The target was a DUF4183 domain-containing protein from Bacillus.

Target sequence: MALQLMKLALRVTPDVTVEPVSTKYFYVAPTDLDVAASPFAIDAGAFFNDSGNAVTLLDIPANSYVNLSINGVPQMNGMFSYLAGAAGTGNVTINLQPSDTPILAGTPIVLEPV

Starting antibody Fv, with heavy and light chains each numbered sequentially: VH: QVQLVQSGAEVKKPGASVKVSCKASGYTFTVYAMHWVRQAPGQGLEWMGYIEADDGDTKYHQNFKDRVTMTRDTSISTAYMELSRLRSDDTAVYYCARLSQPAGLFSHFVYWGQGTTVTVSS VL: DIVMSQSPSSLSASVGDRVTITCKSSQSLSNNKYSRNFLAWYQQKPGKSPKLLIYWASYLQSGVPDRFSGSGSGTDFTLTISSLQPEDFATYYCQQFSSGYTFGQGTKLEIK

Structure prediction before any mutation:
């Protein structure tokens, strides 16, 4: 008898559905946001969801990868930070560098945990 | 020059309501939230909440949530705070105040109204 | 809610004295990436509205005399008046704006 590694003789296809939970949080600059006034700490309650409804919570799961975009342009991780949580607690903070251009009025700022 | 001018002093009985106005000038009213802060006699400052001037959305501190209503009229750049079911411990000076940064951003209060004294006595 | 505790609640001092007032928060007011602290100091004289003195813990508001200064980080903050003047009789409040808006209970400064 040869030594054999006993292997279960069943074909297992895991029922794994990859449904990325993509929740986008939108804030629109109501006036020009210039470098001299940074950092900008945007309250969780100031964001809107994909349906245009105000949110009460920045729900950012642990171990999420978080993207921030300004006018559709992804931002480097050193430009922003975030704190998950409810309105009055959770926030997104943007720190413009001296070489950055101002964020113009009407510019969408989007936070996307992935 | 940014100015916040509030309505005059009020004397009320317990159980009544009071509505304080705050007329803003010198800036684009719809860009900034209007905050309300009160101060009981001999006491510190107590944040009550804010209204976003553009869409009228409000955030109230939990201590006031079921008695306070904040509104605004963008055509006359005026914010209002109404406090209902008044009690004697609502006797205070009520301030409107504006932050240094636009609605939705955390910052510090730069502009304050002159205050409105509300006295609640039987 | 971030609780703000001031100390002392009152003090008396003479013109020319150096005065310090402390403020302690229940949570850090700093952002590690930006090293700024979201704390402000206000002065209030009897019958008047509060007046901003210091923002971001240490930045002097325009028009405020340079005898006023702020220091500290994280949870512990100090307002200093380097040479007290008669017009500095007032109550002083710290205020956090990192998460909501919370004021300290105030420090009343009396000039002898």
């Amino acid at each position: 008898m040869a030594l054999q590694l006993m292997k279960l003789a069943l074909r297992v296809t895991p029922d794994v559905t990859v449904e990325p939970v993509s929740t986008k949080y939108f804030y629109v600059a109501p006036t020009d946001l210039d470098v001299a006034a940074s950092p900008f700490a945007i309250d969780a309650g100031a964001f809107f969801n994909d349906s245009g409804n105000a949110v009460t919570l920045l729900d950012i799961p642990a171990n999420s990868y978080v993207n921030l975009s300004i006018n559709g342009v992804p931002q480097m991780n050193g430009m922003f930070s975030y704190l998950a949580g409810a309105a009055g607690t959770g926030n997104v903070t943007i720190n413009l560098q001296p070489s950055d251009t101002p964020i113009l009025a009407g510019t969408p700022i989007v936070l996307e945990p992935v | 020059q940014v100015q916040l001018v509030q309505s005059g002093a009020e004397v009320k009985k317990p159980g009544a309501s009071v509505k304080v106005s705050c007329k803003a000038s010198g800036y684009t009213f719809t860009v900034y939230a209007m905050h309300w802060v009160r101060q009981a006699p001999g006491q510190g400052l107590e944040w009550m909440g804010y209204i976003e001037a553009d869409d009228g959305d409000t955030k109230y501190h939990q201590n006031f949530k079921d008695r306070v209503t904040m509104t605004r009229d963008t055509s006359i750049s005026t914010a209002y705070m109404e406090l209902s079911r008044l009690r004697s411990d609502d006797t205070a000076v009520y301030y409107c105040a504006r932050l240094s940064q636009p609605a939705g951003l955390f910052s510090h209060f730069v502009y304050w109204g002159q205050g409105t004294t509300v006295t609640v006595s039987s | 809610d971030i609780v703000m505790s001031q100390s002392p609640s009152s003090l008396s001092a003479s013109v020319g004295d150096r005065v310090t007032i402390t403020c302690k928060s229940s949570q850090s007011l700093s952002n590690n990436k930006y090293s700024r602290n979201f704390l402000a100091w206000y002065q209030q004289k009897p019958g008047k509205s509060p007046k901003l003195l210091i923002y971001w813990a240490s930045y002097l508001q325009s028009g405020v005399p340079d005898r006023f200064s702020g220091s500290g980080s994280g949870t512990d903050f100090t307002l200093t008046i380097s040479s007290l003047q008669p017009e500095d009789f007032a109550t002083y409040y710290c205020q956090q704006f990192s998460s909501g808006y919370t004021f300290g209970q105030g420090t009343k400064l009396e000039i002898k």

All structures and effects on binding were computed rather than measured, with each outcome reflecting how a model judged the predicted interface.

## Step 1: heavy G104A

Heavy Gly104, in CDR-H3, shared a backbone hydrogen bond with target Asp43. All told, the G104A variant was predicted to bind much more weakly, and the starting design remained the baseline. The complex could not be modelled reliably. Since only a methyl group was added, the loop may have depended on a backbone conformation that favors glycine.

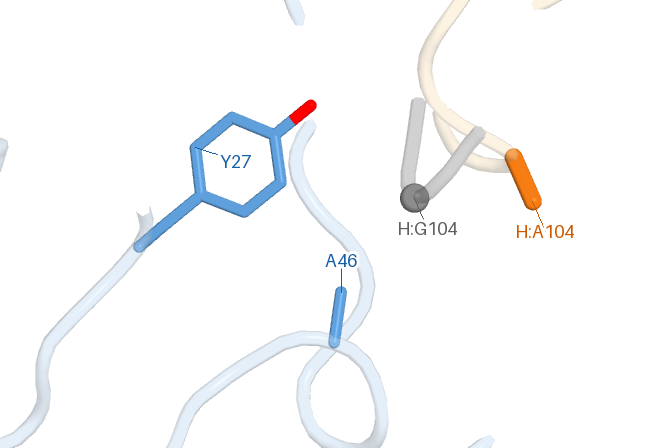
Heavy G104A laid onto the baseline pose near target Tyr27 and Ala46, with the old side chain gray, the new one orange and target residues blue. In every panel, a dashed line is a polar contact in that particular model; the discussion ignores those that don't recur across predictions.

## Step 2: heavy F106I

Heavy Phe106, in CDR-H3, made a backbone hydrogen bond with target Ala41 and lay against Ala41, Asp43, Gly88 and Asn91. The predicted verdict on F106I was greatly improved binding, and the variant became the baseline. Isoleucine kept these contacts except for Gly88. Elsewhere, light Asn31 gained a hydrogen bond to target Asn91, while heavy Pro102 and light Trp56 lost some packing. The site probably accommodated an aliphatic chain more easily than a broad aromatic ring.

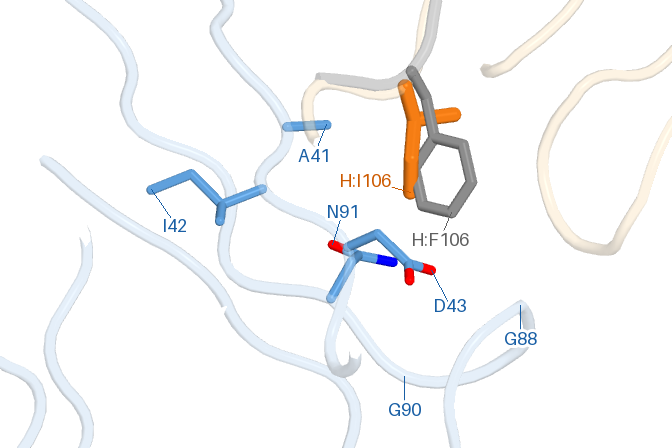
Heavy F106I with target Ala41, Asp43, Gly88 and Asn91.

## Step 3: heavy G104W

Tryptophan replaced heavy Gly104, the backbone partner of target Asp43. The G104W mutation compromised predicted affinity and was not kept. Tryptophan preserved the backbone bond and reached target Tyr27, Pro30 and Leu33. However, heavy Pro102 and Leu105 lost their respective contacts with target Pro30 and Tyr27, and light Arg36 lost its bond to target Ser38. The ring apparently displaced its neighbors, and its own packing may have only partly offset the loss of glycine.

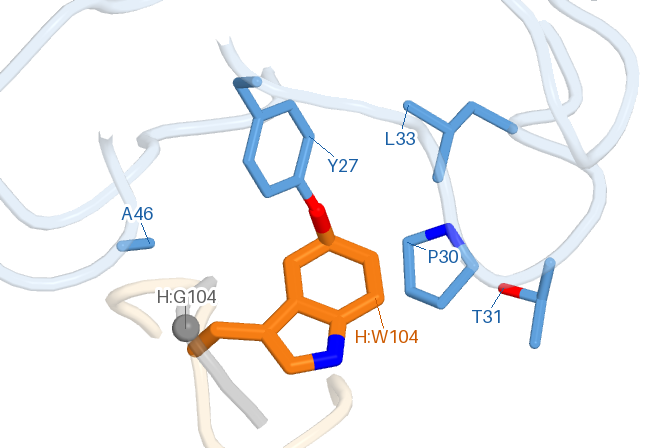
Heavy G104W with target Tyr27, Pro30 and Leu33.

## Step 4: heavy L105N

Heavy Leu105, in CDR-H3, rested on a hydrophobic patch formed by target Tyr27, Leu33, Phe40 and Ile42. Overall, the L105N variant was expected to bind far more weakly, so the baseline stood. No dependable binding geometry emerged. Asparagine is close to leucine in size, which suggested that the cost came from placing a polar amide among nonpolar groups.

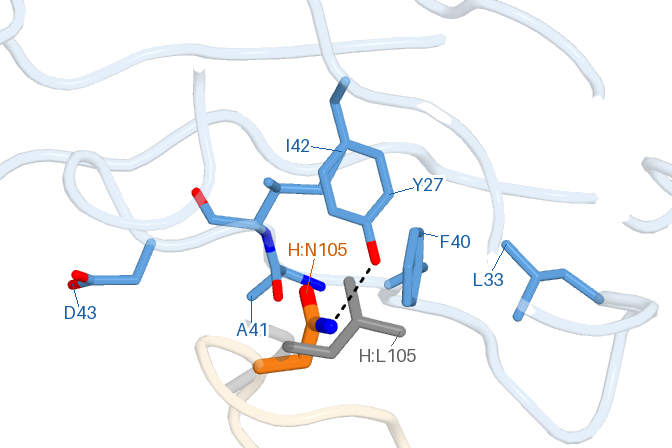
Heavy L105N with target Tyr27, Leu33, Phe40 and Ile42.

## Step 5: light R36N

Light Arg36, in CDR-L1, hydrogen-bonded to the backbone of target Ser38 and leaned on Pro39. The computed verdict on R36N was improved binding, and the mutation was carried forward. Asparagine kept the Pro39 contact and exchanged the Ser38 bond for one to target Asn95. Light Trp56 and Tyr59 gained packing against target Ala41 and Pro39, respectively, although heavy Ile106 lost its packing against Ala41. The shorter side chain may have let CDR-L2 settle closer to the target.

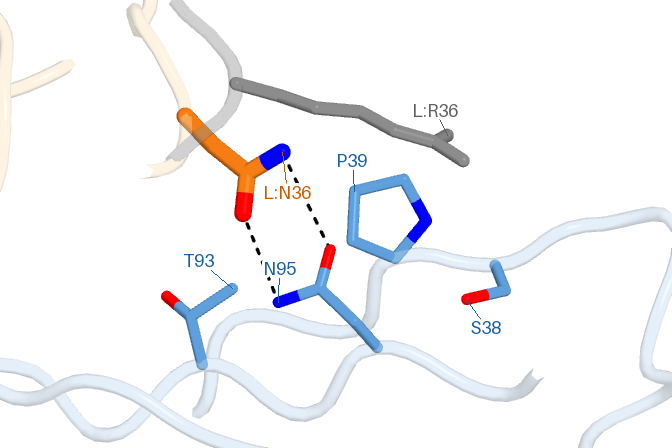
Light R36N with target Ser38, Pro39, Thr93 and Asn95.

## Step 6: light N31D

Light Asn31, in CDR-L1, formed hydrogen bonds with target Ser81, Asn91 and Thr93 and touched Tyr82. The N31D mutation left predicted affinity about the same and was not adopted. Aspartate retained only the Ser81 bond and packed against target Ser81 and Leu83. The other bonds probably added little net stability, as is common when water can take their place.

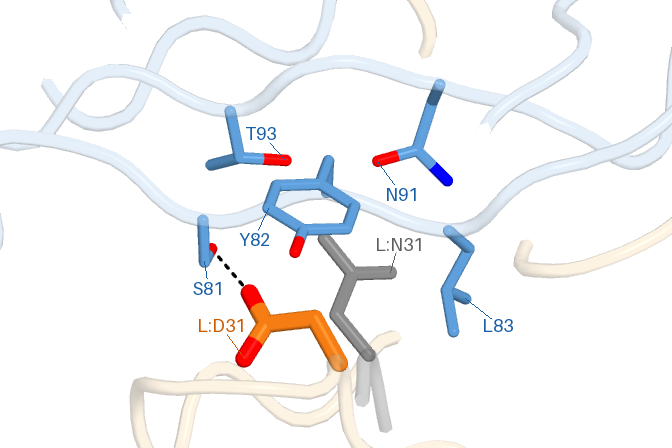
Light N31D with target Ser81, Tyr82, Leu83, Asn91 and Thr93.

## Step 7: light S98T

Light Ser98, in CDR-L3, only grazed target Gly88 and Thr89. On balance, the S98T variant was modelled as binding no differently, and the baseline was retained. Threonine stayed just as peripheral, so its extra methyl group presumably had little to engage.

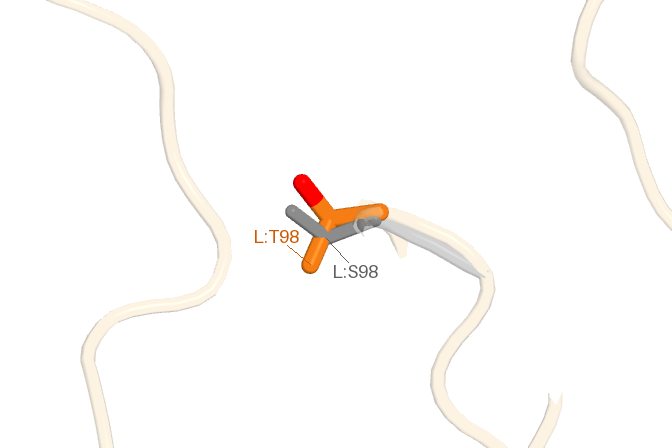
Light S98T, with no target residue near enough to be drawn.

## Step 8: heavy I106K and light S35L

Heavy Ile106 held the backbone bond with target Ala41 and contacted Asp43, while light Ser35, in CDR-L1, merely brushed target Ser81. The verdict on I106K with S35L was improved predicted binding, and both entered the baseline.

Lysine kept the backbone bond, formed a salt bridge with target Asp43, donated a hydrogen bond to the Gly88 backbone and lay along Ala41, Asp43 and Asn91. Light Leu35 made no consistent target contact, while light Asn36 and Ser99 gained packing against target Thr93 and Thr89, respectively. A slender chain bringing a positive charge to Asp43 offered a plausible explanation, but neither mutation was tested alone, so the gain could not be assigned to either.

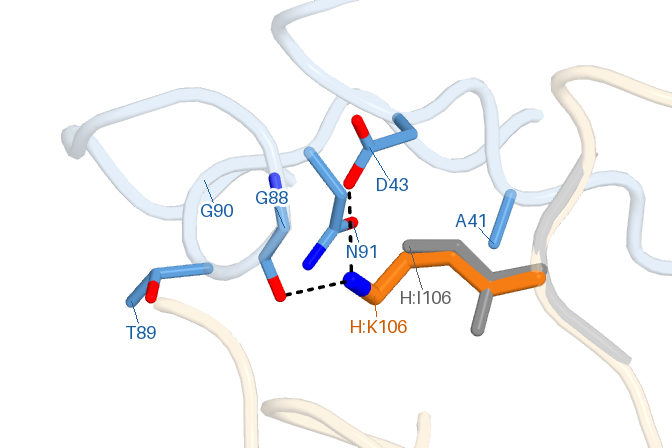
Heavy I106K with target Ala41, Asp43, Gly88 and Asn91.

## Step 9: light G100A

Light Gly100, in CDR-L3, had marginal contact with target Gly88. The G100A mutation spared computed affinity without improving it and was set aside. Alanine remained at the fringe of the interface, where there seemed to be room for a methyl group. Heavy Lys106 lost its packing against target Ala41 at no evident cost.

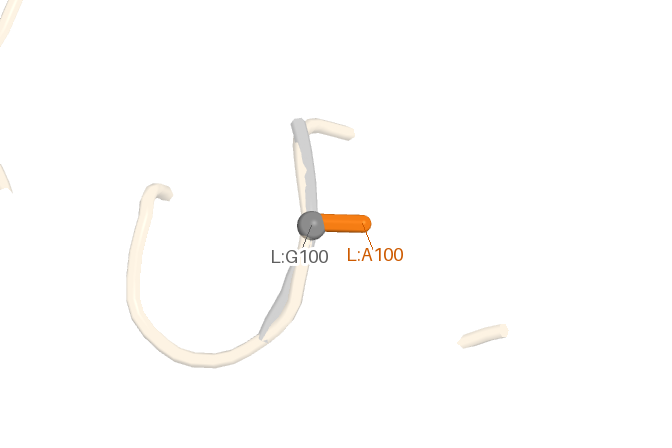
Light G100A, with no target residue close enough to appear.

## Step 10: light S98T

S98T was repeated on the updated baseline, where light Ser98 skimmed target Leu83, Gly88 and Thr89. All told, the variant was predicted to bind about as well, and serine stayed. Threonine made the same faint contacts, and heavy Lys106 no longer packed against target Ala41. Light position 98 again appeared too remote for so small a change to matter.

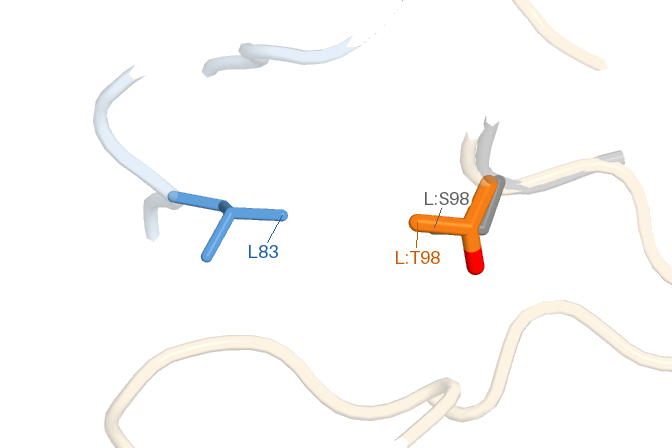
Light S98T with target Leu83.

## Step 11: heavy G104Y

Heavy Gly104 still paired with the backbone of target Asp43. The modelled verdict on G104Y was sharply reduced binding, and glycine was retained. The variant could not be placed on the target with confidence. Small and large replacements had all fared worse, pointing to a need for glycine's conformational freedom or close approach. Tryptophan's added packing may explain its milder penalty.

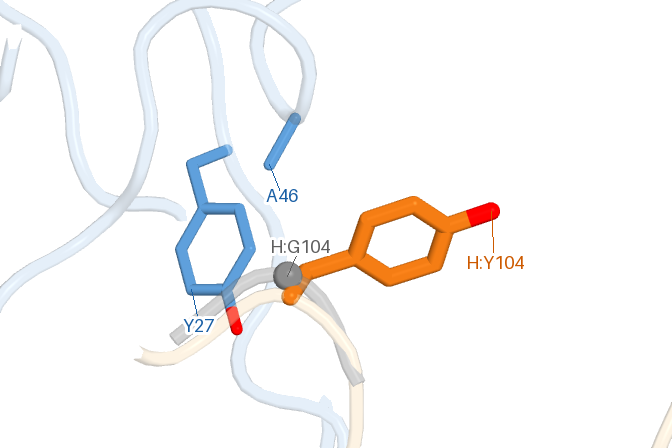
Heavy G104Y with target Tyr27 and Ala46.

## Step 12: light S99T

Light Ser99, in CDR-L3, hydrogen-bonded to target Thr89 and packed against it. The S99T mutation had no clear effect on predicted affinity and was not carried forward. Threonine made only glancing contact with target Gly88 and Thr89, and heavy Lys106 lost its packing against target Ala41. The bond to Thr89 therefore seemed dispensable.

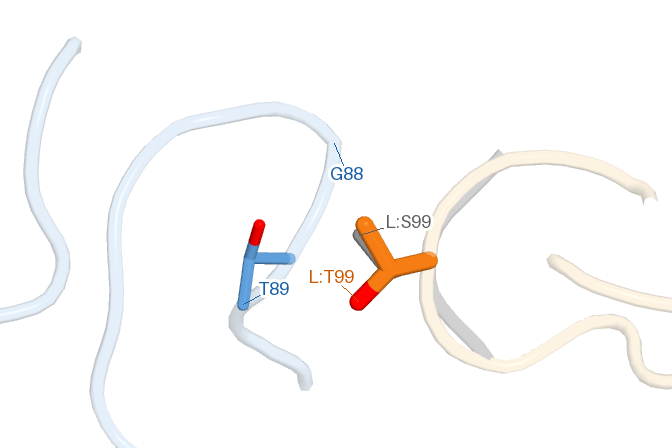
Light S99T with target Gly88 and Thr89.

## Step 13: heavy Q101H

Heavy Gln101, in CDR-H3, hydrogen-bonded to the backbone of target Ala37 and Pro39 and rested against Phe40. In sum, the Q101H variant was expected to bind much more weakly, leaving the baseline unchanged. No trustworthy model of its complex was obtained. The shorter, more rigid histidine probably could not reproduce the reach and bonding geometry of the glutamine amide.

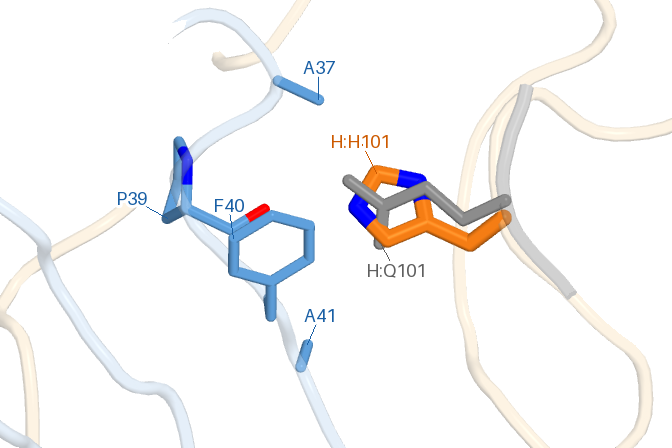
Heavy Q101H laid onto the baseline pose, with target Ala37, Pro39, Phe40 and Ala41.

## Step 14: light N31T

Light Asn31 was hydrogen-bonded to target Ser81, Asn91 and Thr93 and sat against Ser81 and Tyr82. The predicted verdict on N31T was essentially unchanged binding, so asparagine remained. Threonine kept the packing but only the Ser81 bond. As with aspartate, a small polar group able to reach Ser81 appeared sufficient.

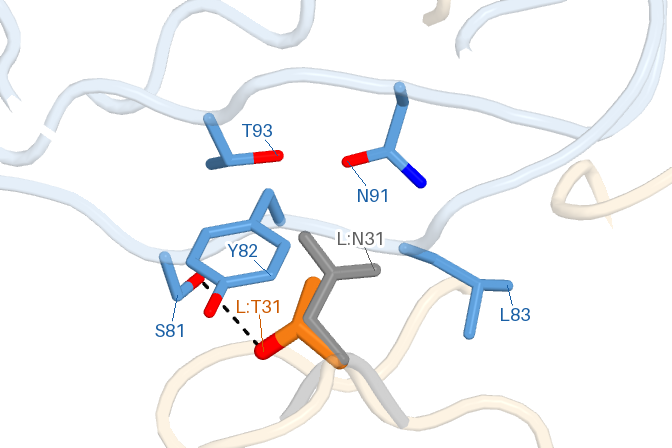
Light N31T with target Ser81, Tyr82, Asn91 and Thr93.

## Step 15: heavy L105V

In this baseline, heavy Leu105 packed against target Ile42. The L105V mutation lowered predicted affinity and was dropped. Valine contacted target Phe40 and Ala41 instead. Heavy Lys106 gained a bond to the backbone of target Thr89 but lost its Ala41 packing, and light Tyr59 lost contact with target Pro39. Valine was probably too short to reach Ile42, though its nonpolar character may explain a smaller penalty than that of asparagine.

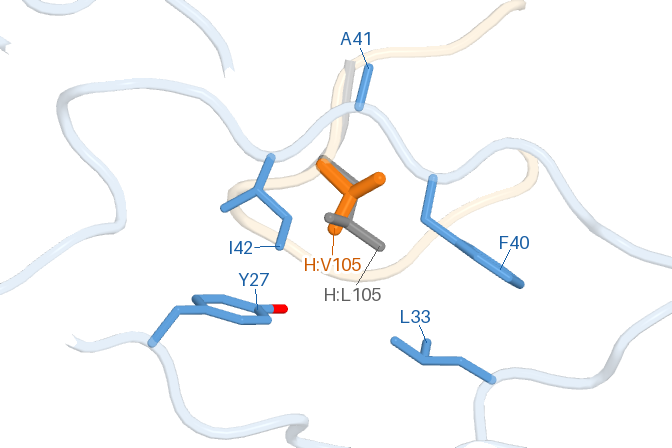
Heavy L105V with target Phe40, Ala41 and Ile42.

## Final design and target preferences

The best design was the baseline set in step 8. It differed from the start by heavy F106K, light S35L and light R36N, and was predicted to bind far more strongly, with a confidently modelled interface.

Final sequence: VH: QVQLVQSGAEVKKPGASVKVSCKASGYTFTVYAMHWVRQAPGQGLEWMGYIEADDGDTKYHQNFKDRVTMTRDTSISTAYMELSRLRSDDTAVYYCARLSQPAGLKSHFVYWGQGTTVTVSS VL: DIVMSQSPSSLSASVGDRVTITCKSSQSLSNNKYLNNFLAWYQQKPGKSPKLLIYWASYLQSGVPDRFSGSGSGTDFTLTISSLQPEDFATYYCQQFSSGYTFGQGTKLEIK

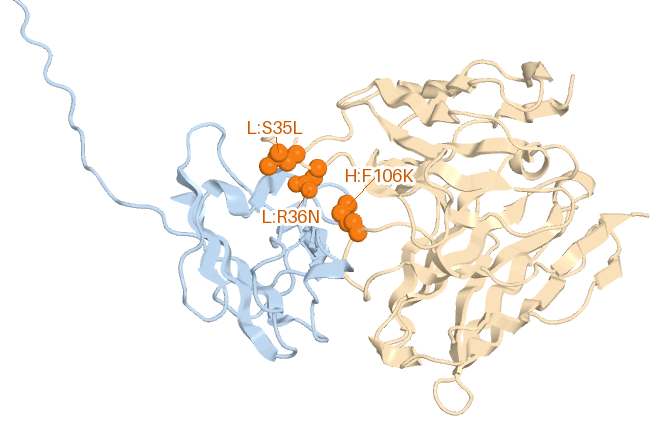
The final complex, with the target pale blue, the binder pale orange and side chains that differ from the start as orange spheres.

The predictions favored a CDR-H3 that paired with the target backbone at Ala41 and Asp43. On the heavy chain, they preferred glutamine at 101 to bond with target Ala37 and Pro39, glycine at 104, and leucine at 105 to reach target Ile42. At heavy 106, isoleucine outperformed phenylalanine, and lysine facing target Asp43 did better still when accompanied by light S35L.

On the light chain, the predictions favored asparagine over arginine at 36, near target Asn95, and tolerated conservative mutations at 31, 98, 99 and 100. Light Asn32, Lys33, Phe38, Trp56 and Tyr59 also contacted the target but were never varied. The changes they most disfavored all lay in CDR-H3: an added side chain at heavy 104, a polar or shorter residue at heavy 105, and histidine at heavy 101.